The target is the BRCT domain of DNA ligase from Synechococcus sp.

Target sequence: AVSQVLAGKKFVITGTLPTLSRQQAKAWIESRGGKVTASVSRQTDYVVVGSDPGSKLKQAQALGIPLLSEAELLALDPK

Starting antibody Fv, each chain numbered sequentially: VH: EVQLVESGGGLVQPGGSLRLSCAASGFLLKDFTMNWVRQAPGKGLEWVGQIRAEVSKSTTHYAESVKGRFTISRDDSKNSLYLQMNSLKTEDTAVYYCARMPPTRGGAFDYWGQGTTVTVSS VL: DIVMTQTPLSLSVTPGQPASISCKSSQSLVNRRGNTYLNWVLQKPGQSPQRLIYEVSNRASGVPDRFSGSGSGTDFTLKISRVEAEDVGVYYCMQALDLVTFGQGTKLEIK

Co-folded model of the target and the binder:
Amino acid sequence: AVSQVLAGKKFVITGTLPTLSRQQAKAWIESRGGKVTASVSRQTDYVVVGSDPGSKLKQAQALGIPLLSEAELLALDPK
Amino acid sequence: EVQLVESGGGLVQPGGSLRLSCAASGFLLKDFTMNWVRQAPGKGLEWVGQIRAEVSKSTTHYAESVKGRFTISRDDSKNSLYLQMNSLKTEDTAVYYCARMPPTRGGAFDYWGQGTTVTVSS
Amino acid sequence: DIVMTQTPLSLSVTPGQPASISCKSSQSLVNRRGNTYLNWVLQKPGQSPQRLIYEVSNRASGVPDRFSGSGSGTDFTLKISRVEAEDVGVYYCMQALDLVTFGQGTKLEIK
């Protein structure tokens, strides 16, 4: 693991991110101790939102889950 | 490389208007929630308001003390944040800072500008 | 609005001695997912504010390990184990659960 700055945090990714593929974003999060799940739930800490997001965006909004741009995600562990 | 530079401060009479700017470099303003914070002479920090990231629909929120008088906006083509201040009162005299806020890490502000001074006086 | 109350508002400390600052919120700062929205900010004389501690207890980059944060719910504490001259400034607690509110600030001076 690269770090543990995201330890204990659960993420969902929706839409197309500007620079990272979904697989790359998942690997980035997991290498820093985070967990990426396929579904939004009340236990989801953050939803990373790209262009043309699907139903997961509406689900996150309904549950009051904070939304992150890709840039906001990456700023959590600046190199 | 991330920098925030405020400008537009000055002397204004009560009831007047003033527009502050915050120029950002090293990141796109639309990708982050941005805040205005002020500090009256000899006093503590007071949150003024925020504009949220584009993914959060760029919604704006204000402290009760400024609601209806101040408006936050963002010009993405210039990568600049603005604070329009109307119906100014002597109590609005302060140094005004812009600050960047990711929604994670407890909402802590990770970068602050140097501030610009607004003086509201007869 | 969530009210943040700091004590003391002023603190004068002999170098090398500990310091402790209390911050109390009018409501729990824990969201339904267990994240706590309490941060500490330092403003050194003549400077812009800077991030000191985020999420209760995590030191920002470059912050010495003599600074520690603790607490839960509504009661939080910032401690400096051995105060140094460079620690002078005003310390603010800050909540970001429901918009943003700062405490009144605690001015730390060396005596």

All structures and binding effects here are a model's predictions, presumably reasonable but not measured.

Heavy F32 rests against target A71, E72 and A75, while light R33 touches target Q43 and I65 and hydrogen-bonds to the T44 and G64 backbone. What do heavy F32R and light R33K do together?

Prediction: The pair is predicted to be neutral, so the start remains the working design. Heavy R32 keeps only target E72, while light K33 bonds to the target Q43 backbone and forms a salt bridge with D45. Neighbouring contacts also shift, and gains may offset losses.

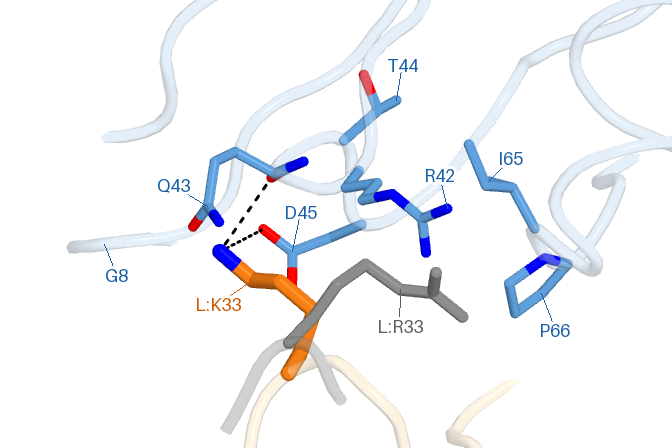
Light R33K near target Q43, D45 and I65, with the old side chain gray, the new one orange and target residues blue. Dashes in these pictures mark polar contacts in a single prediction; the text counts only contacts that most of the models share.

Heavy P103, in CDR-H3, lies against target L68 and E72. How does P103I fare?

Prediction: This mutant is predicted to bind much more tightly and becomes the working design. Heavy I103 meets target P66 and L68, and its backbone hydrogen-bonds to E72. Proline lacks an amide hydrogen and restricts the backbone, so removing it may help the loop settle against the target.

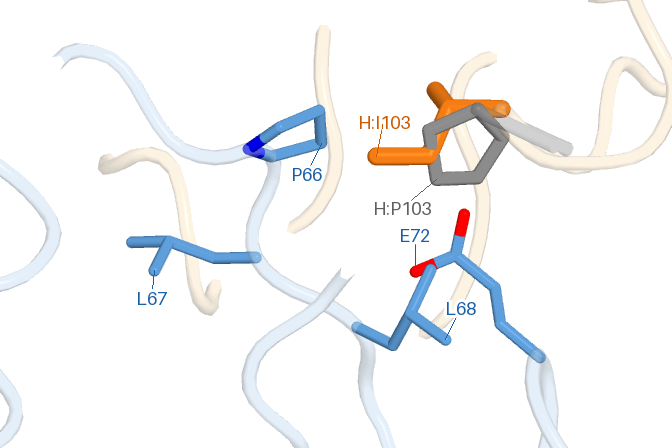
Heavy P103I with target P66, L68 and E72.

Light R33, in CDR-L1, now touches target Q43, T44, D45 and I65 and bonds to the G64 backbone. What follows from R33Y?

Prediction: Predicted affinity falls sharply, and arginine stays. The mutant has no reliably modelled position on the target, so its contacts cannot be read. Tyrosine probably cannot match arginine's flexible reach and multiple hydrogen-bond donors.

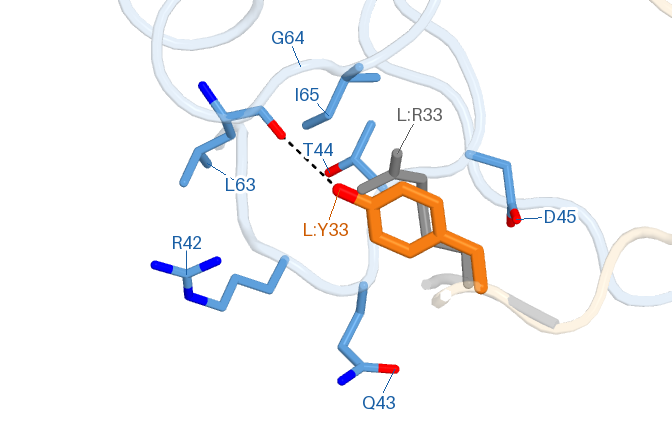
Light R33Y with target Q43, T44, D45, G64 and I65.

Heavy V55, in CDR-H2, sits against target V49, L67, L68 and S69. What is the effect of V55A?

Prediction: The replacement is predicted to destabilize the complex greatly and is dropped. Alanine only grazes those four residues, and heavy I103 loses its bond to target E72. Valine's two extra methyl groups likely fill out this mostly hydrophobic patch.

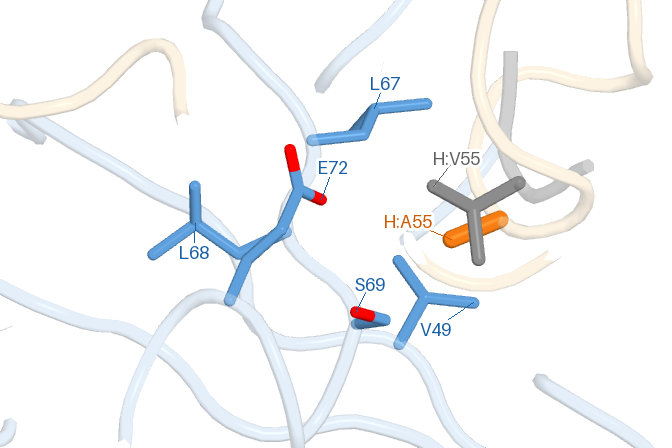
Heavy V55A with target V49, L67, L68 and S69.

Heavy D31, in CDR-H1, touches target S69 and A71, and its backbone bonds to S69. What happens with D31L?

Prediction: Binding is predicted to be much weaker, so aspartate is retained. No dependable arrangement of the complex emerges, leaving no contacts to explain the loss.

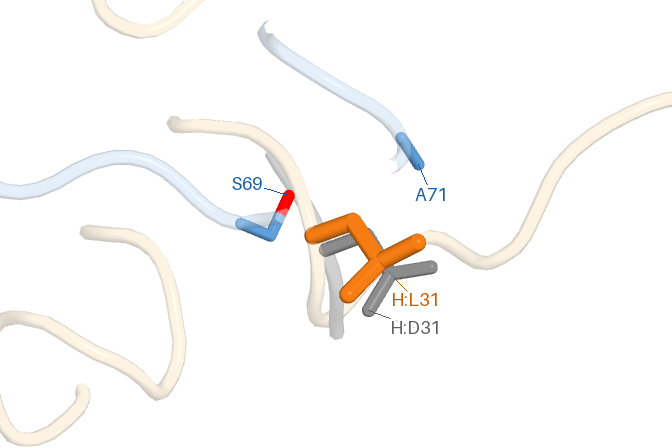
Heavy D31L, laid onto the working design's pose, with target S69 and A71.

Heavy F32 covers target A71, E72 and A75, and heavy V55 covers target V49 and L67 through S69. What if F32H and V55T are combined?

Prediction: The combination is predicted to be strongly deleterious and is set aside. Its placement on the target is uncertain. Both replacements add polarity to largely nonpolar contacts, which may be costly, but their shares cannot be separated.

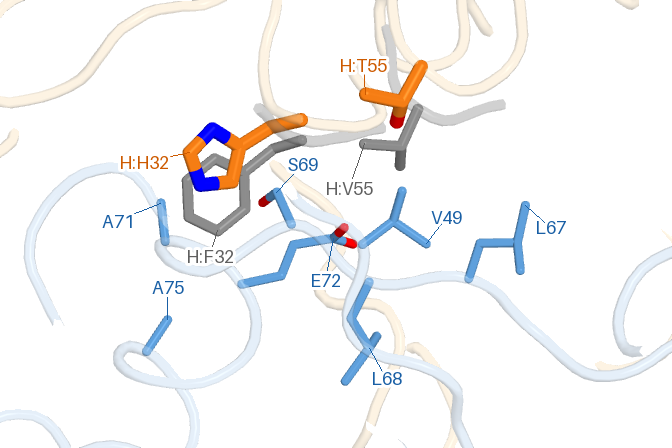
Heavy F32H and V55T, laid onto the working design's pose, with target V49, L67, A71 and A75.

Light R32, in CDR-L1, lies near another positive side chain, target R42. What does R32S do?

Prediction: Predicted affinity hardly moves, and the working design stands. Serine makes no lasting target contact, and light R33 loses touch with target Q43. Any repulsion between the arginines seems minor, or its relief is offset.

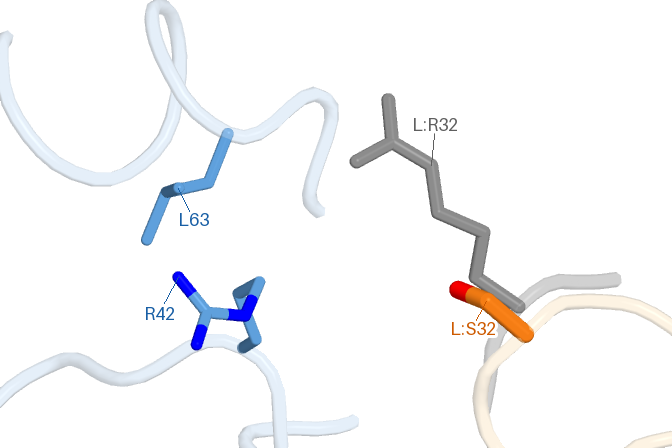
Light R32S with target R42 and L63.

Heavy P102, in CDR-H3, only brushes target E72. How does P102L compare?

Prediction: Predicted affinity rises, and leucine joins the working design. It only skims target E72 and A75, but neighbouring heavy I103 gains contact with target E72. The benefit may come from a less constrained loop more than from leucine's own packing.

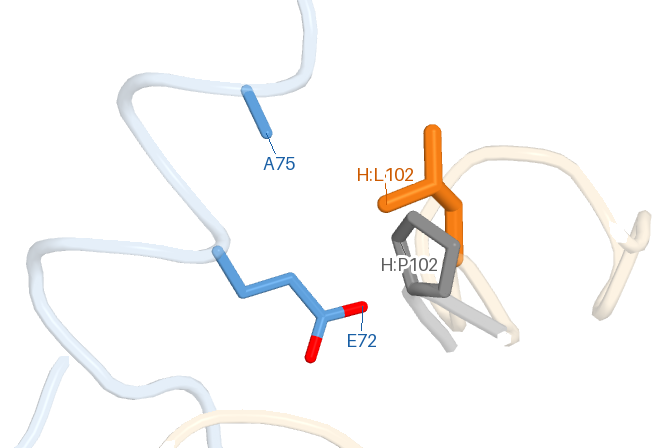
Heavy P102L with target E72 and A75.

Heavy F32 lies along the target helix at A71, E72 and A75. What comes of adding a hydroxyl with F32Y?

Prediction: The mutant is predicted to bind far more weakly, so phenylalanine stays. Tyrosine keeps all three contacts and adds a hydrogen bond to the target A71 backbone, so the contacts do not explain the result. Stripping water from the hydroxyl might cost more than that bond returns.

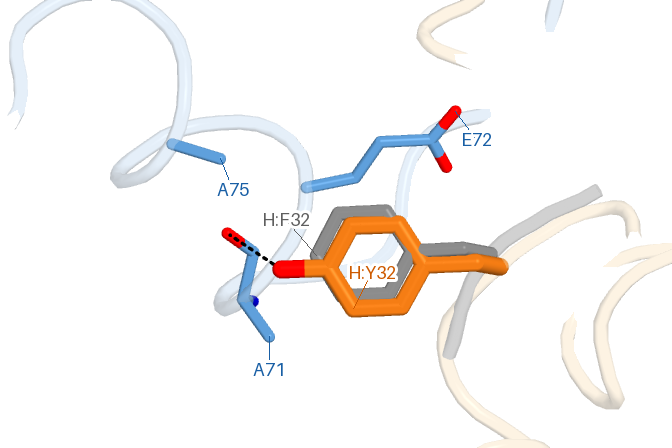
Heavy F32Y with target A71, E72 and A75.

Heavy S56, in CDR-H2, scarcely reaches target L67. What is expected of S56F?

Prediction: It is predicted to destabilize the complex severely and is not kept. The ring covers target V49, L67 and L68, but heavy V55 loses target L67 and L68, and heavy D31 no longer rests on target S69. The ring appears to compete for a patch that valine already fills.

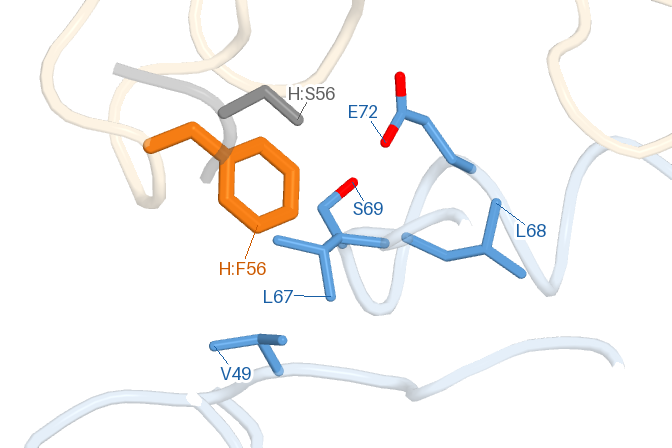
Heavy S56F with target V49, L67 and L68.

Heavy V55 contacts target V49 and L67 through S69, while heavy R105, in CDR-H3, leans on target L76 and bonds to the V5 and L76 backbone. How do V55A and R105K fare together?

Prediction: Computed affinity falls steeply, and neither is carried forward. Alanine keeps only target S69, and lysine touches target L76 without either hydrogen bond. Heavy I103 also loses target P66 and E72. Since V55A was very costly alone, it could account for the loss.

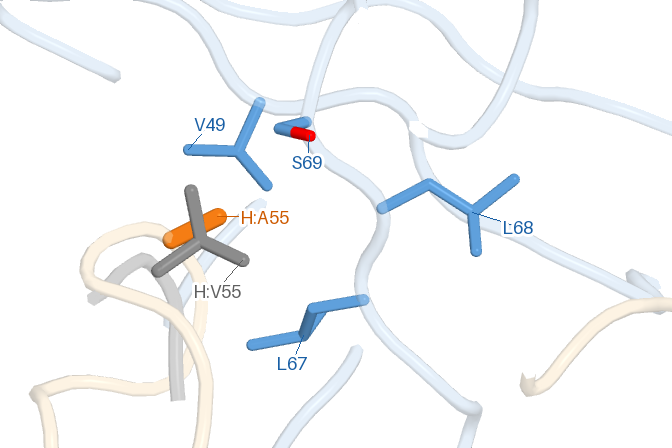
Heavy V55A with target V49, L67, L68 and S69.

Heavy D31 still touches target S69 and A71, with a backbone bond to S69. What does D31L do with heavy L102 present?

Prediction: It is again predicted to be strongly deleterious, and aspartate remains. Leucine preserves the local contacts, but heavy V55 loses target S69, and heavy I103 loses target P66 and E72. This suggests a shift in how the heavy-chain loops sit.

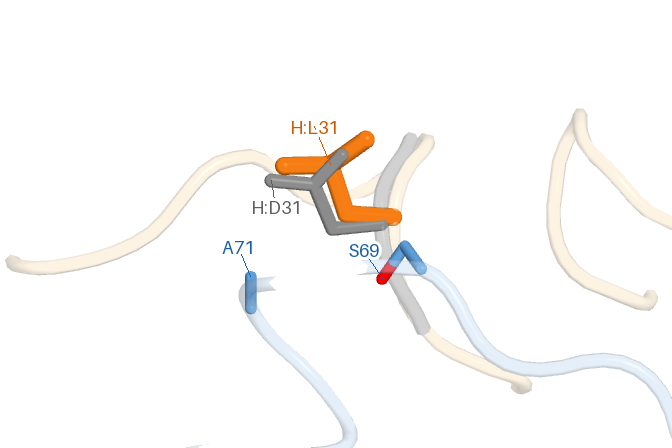
Heavy D31L with target S69 and A71.

Light R33 still meets target Q43, T44, D45 and I65 and bonds to the G64 backbone. How does R33Y behave in the current working design?

Prediction: The mutant is predicted to bind much more weakly and is discarded. Tyrosine instead touches target R42 and bonds to the L63 backbone, while heavy I103 loses target P66 and E72. A flexible, positive side chain probably suits the backbone carbonyls and acidic D45 of the target better.

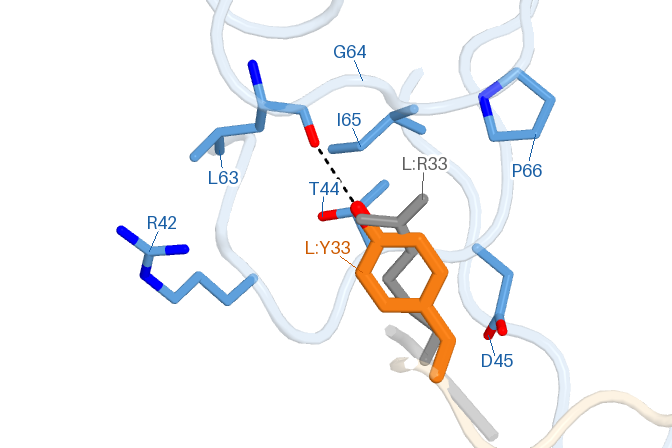
Light R33Y with target R42, D45, L63 and G64.

Light R32 sits near target R42 and bonds to the L63 backbone, whereas light S61, in CDR-L2, has no persistent target contact. What about R32K with S61G?

Prediction: Modelled binding is essentially unchanged, and neither replacement is adopted. Neither new residue holds on to the target, which suggests that both positions contribute little.

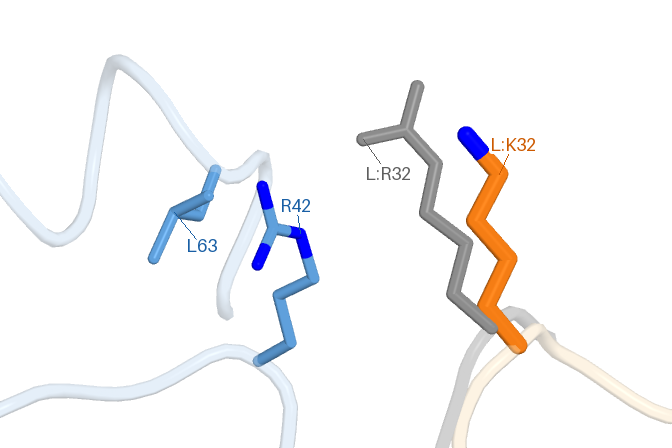
Light R32K with target R42 and L63.

Heavy T104 nestles against target Y46, L68 and L76, and heavy R105 touches target L76 and bonds to the V5 and L76 backbone. What results from T104A with R105L?

Prediction: The pair is predicted to stabilize the complex, and both enter the working design. Alanine keeps threonine's three contacts, leucine keeps target L76 without the hydrogen bonds, and heavy L102 now reaches target L76 too. Heavy I103 gives up target P66 and its bond to E72. Nonpolar side chains may suit this hydrophobic surface better, though neither replacement can be credited alone.

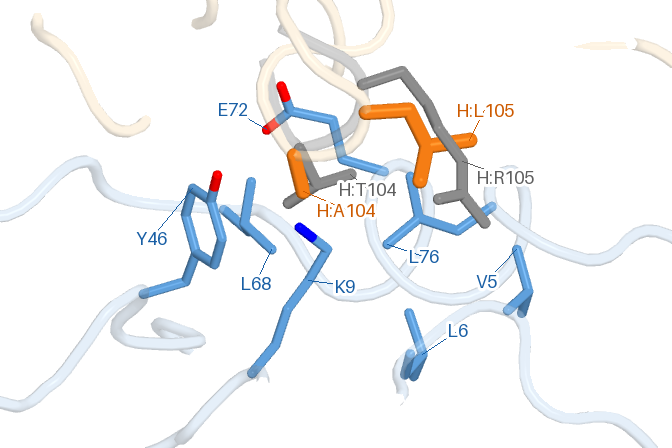
Heavy T104A and R105L with target V5, Y46, L68 and L76.

Heavy A104 touches target Y46, L68 and L76. What does enlarging it with A104V do?

Prediction: The replacement is predicted to be neutral, so alanine stays. Valine adds target F11 and E72, and the loop gains backbone hydrogen bonds, but heavy V55 loses target S69 and heavy L102 loses target L76. These changes may cancel.

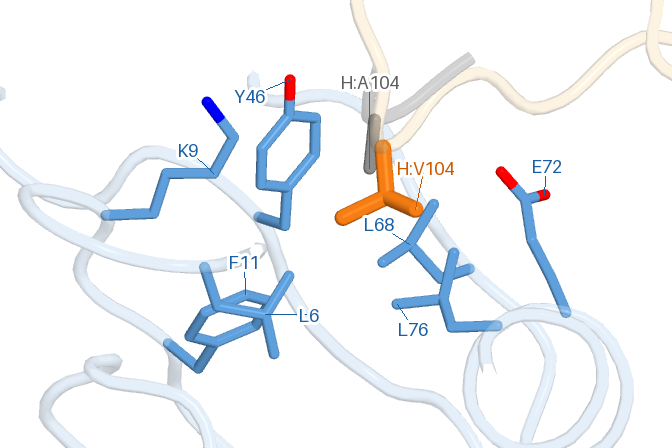
Heavy A104V with target F11, Y46, L68, E72 and L76.

Heavy I103 now rests only on target L68. What happens with I103R?

Prediction: Predicted affinity holds level, and isoleucine is retained. Arginine gives up target L68, while its backbone bonds to target E72. This fits the idea that being free of proline matters more here than the particular side chain.

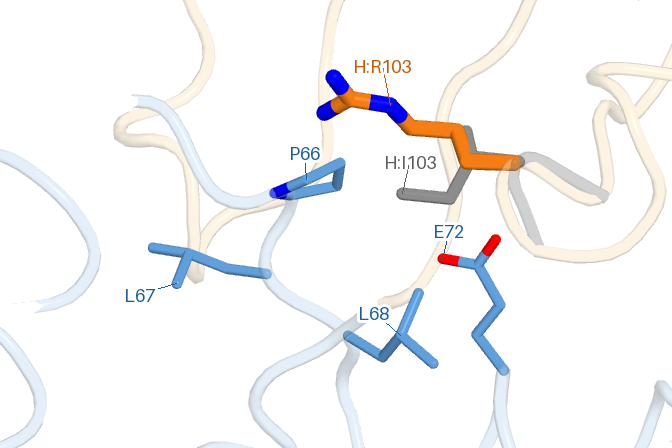
Heavy I103R with target P66, L68 and E72.

The best design overall carries heavy P102L, P103I, T104A and R105L. It is predicted to bind much more tightly than the start, through a confidently modelled interface.

Final sequence: VH: EVQLVESGGGLVQPGGSLRLSCAASGFLLKDFTMNWVRQAPGKGLEWVGQIRAEVSKSTTHYAESVKGRFTISRDDSKNSLYLQMNSLKTEDTAVYYCARMLIALGGAFDYWGQGTTVTVSS VL: DIVMTQTPLSLSVTPGQPASISCKSSQSLVNRRGNTYLNWVLQKPGQSPQRLIYEVSNRASGVPDRFSGSGSGTDFTLKISRVEAEDVGVYYCMQALDLVTFGQGTKLEIK

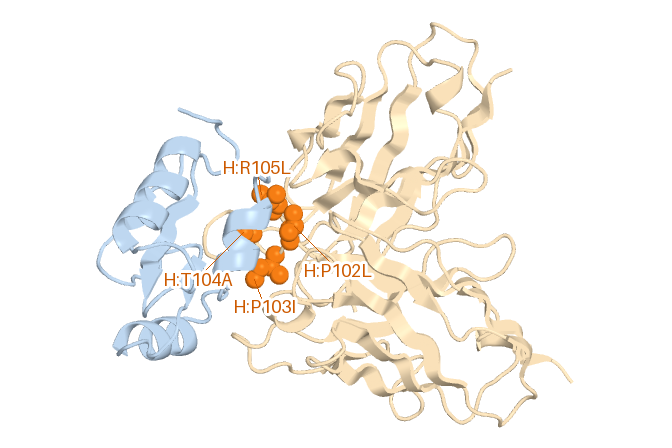
The whole final complex, with the target pale blue, the binder pale orange and side chains that differ from the start as orange spheres.

What does this target want from a binder?

The predictions favor nonpolar heavy-chain contacts beside polar light-chain ones. They prefer phenylalanine at heavy 32 against the target helix, valine at heavy 55 on target V49, L67 and L68, and aspartate over leucine at heavy 31. In CDR-H3 they favor replacing the prolines at heavy 102 and 103, and pairing a small nonpolar residue at heavy 104 with leucine at 105, over target Y46, L68 and L76.

On the light chain they favor a long, positive side chain at 33, near target D45, while light 32 is tolerant. Light N35 hydrogen-bonds to target K9 and D45, and light E55 forms a salt bridge with target K9, though neither is varied here.

The predictions argue against tyrosine at heavy 32 or light 33, shrinking heavy V55, and crowding it with a ring at heavy 56. Extra contacts alone do not ensure higher predicted affinity, especially when they displace a neighbour's.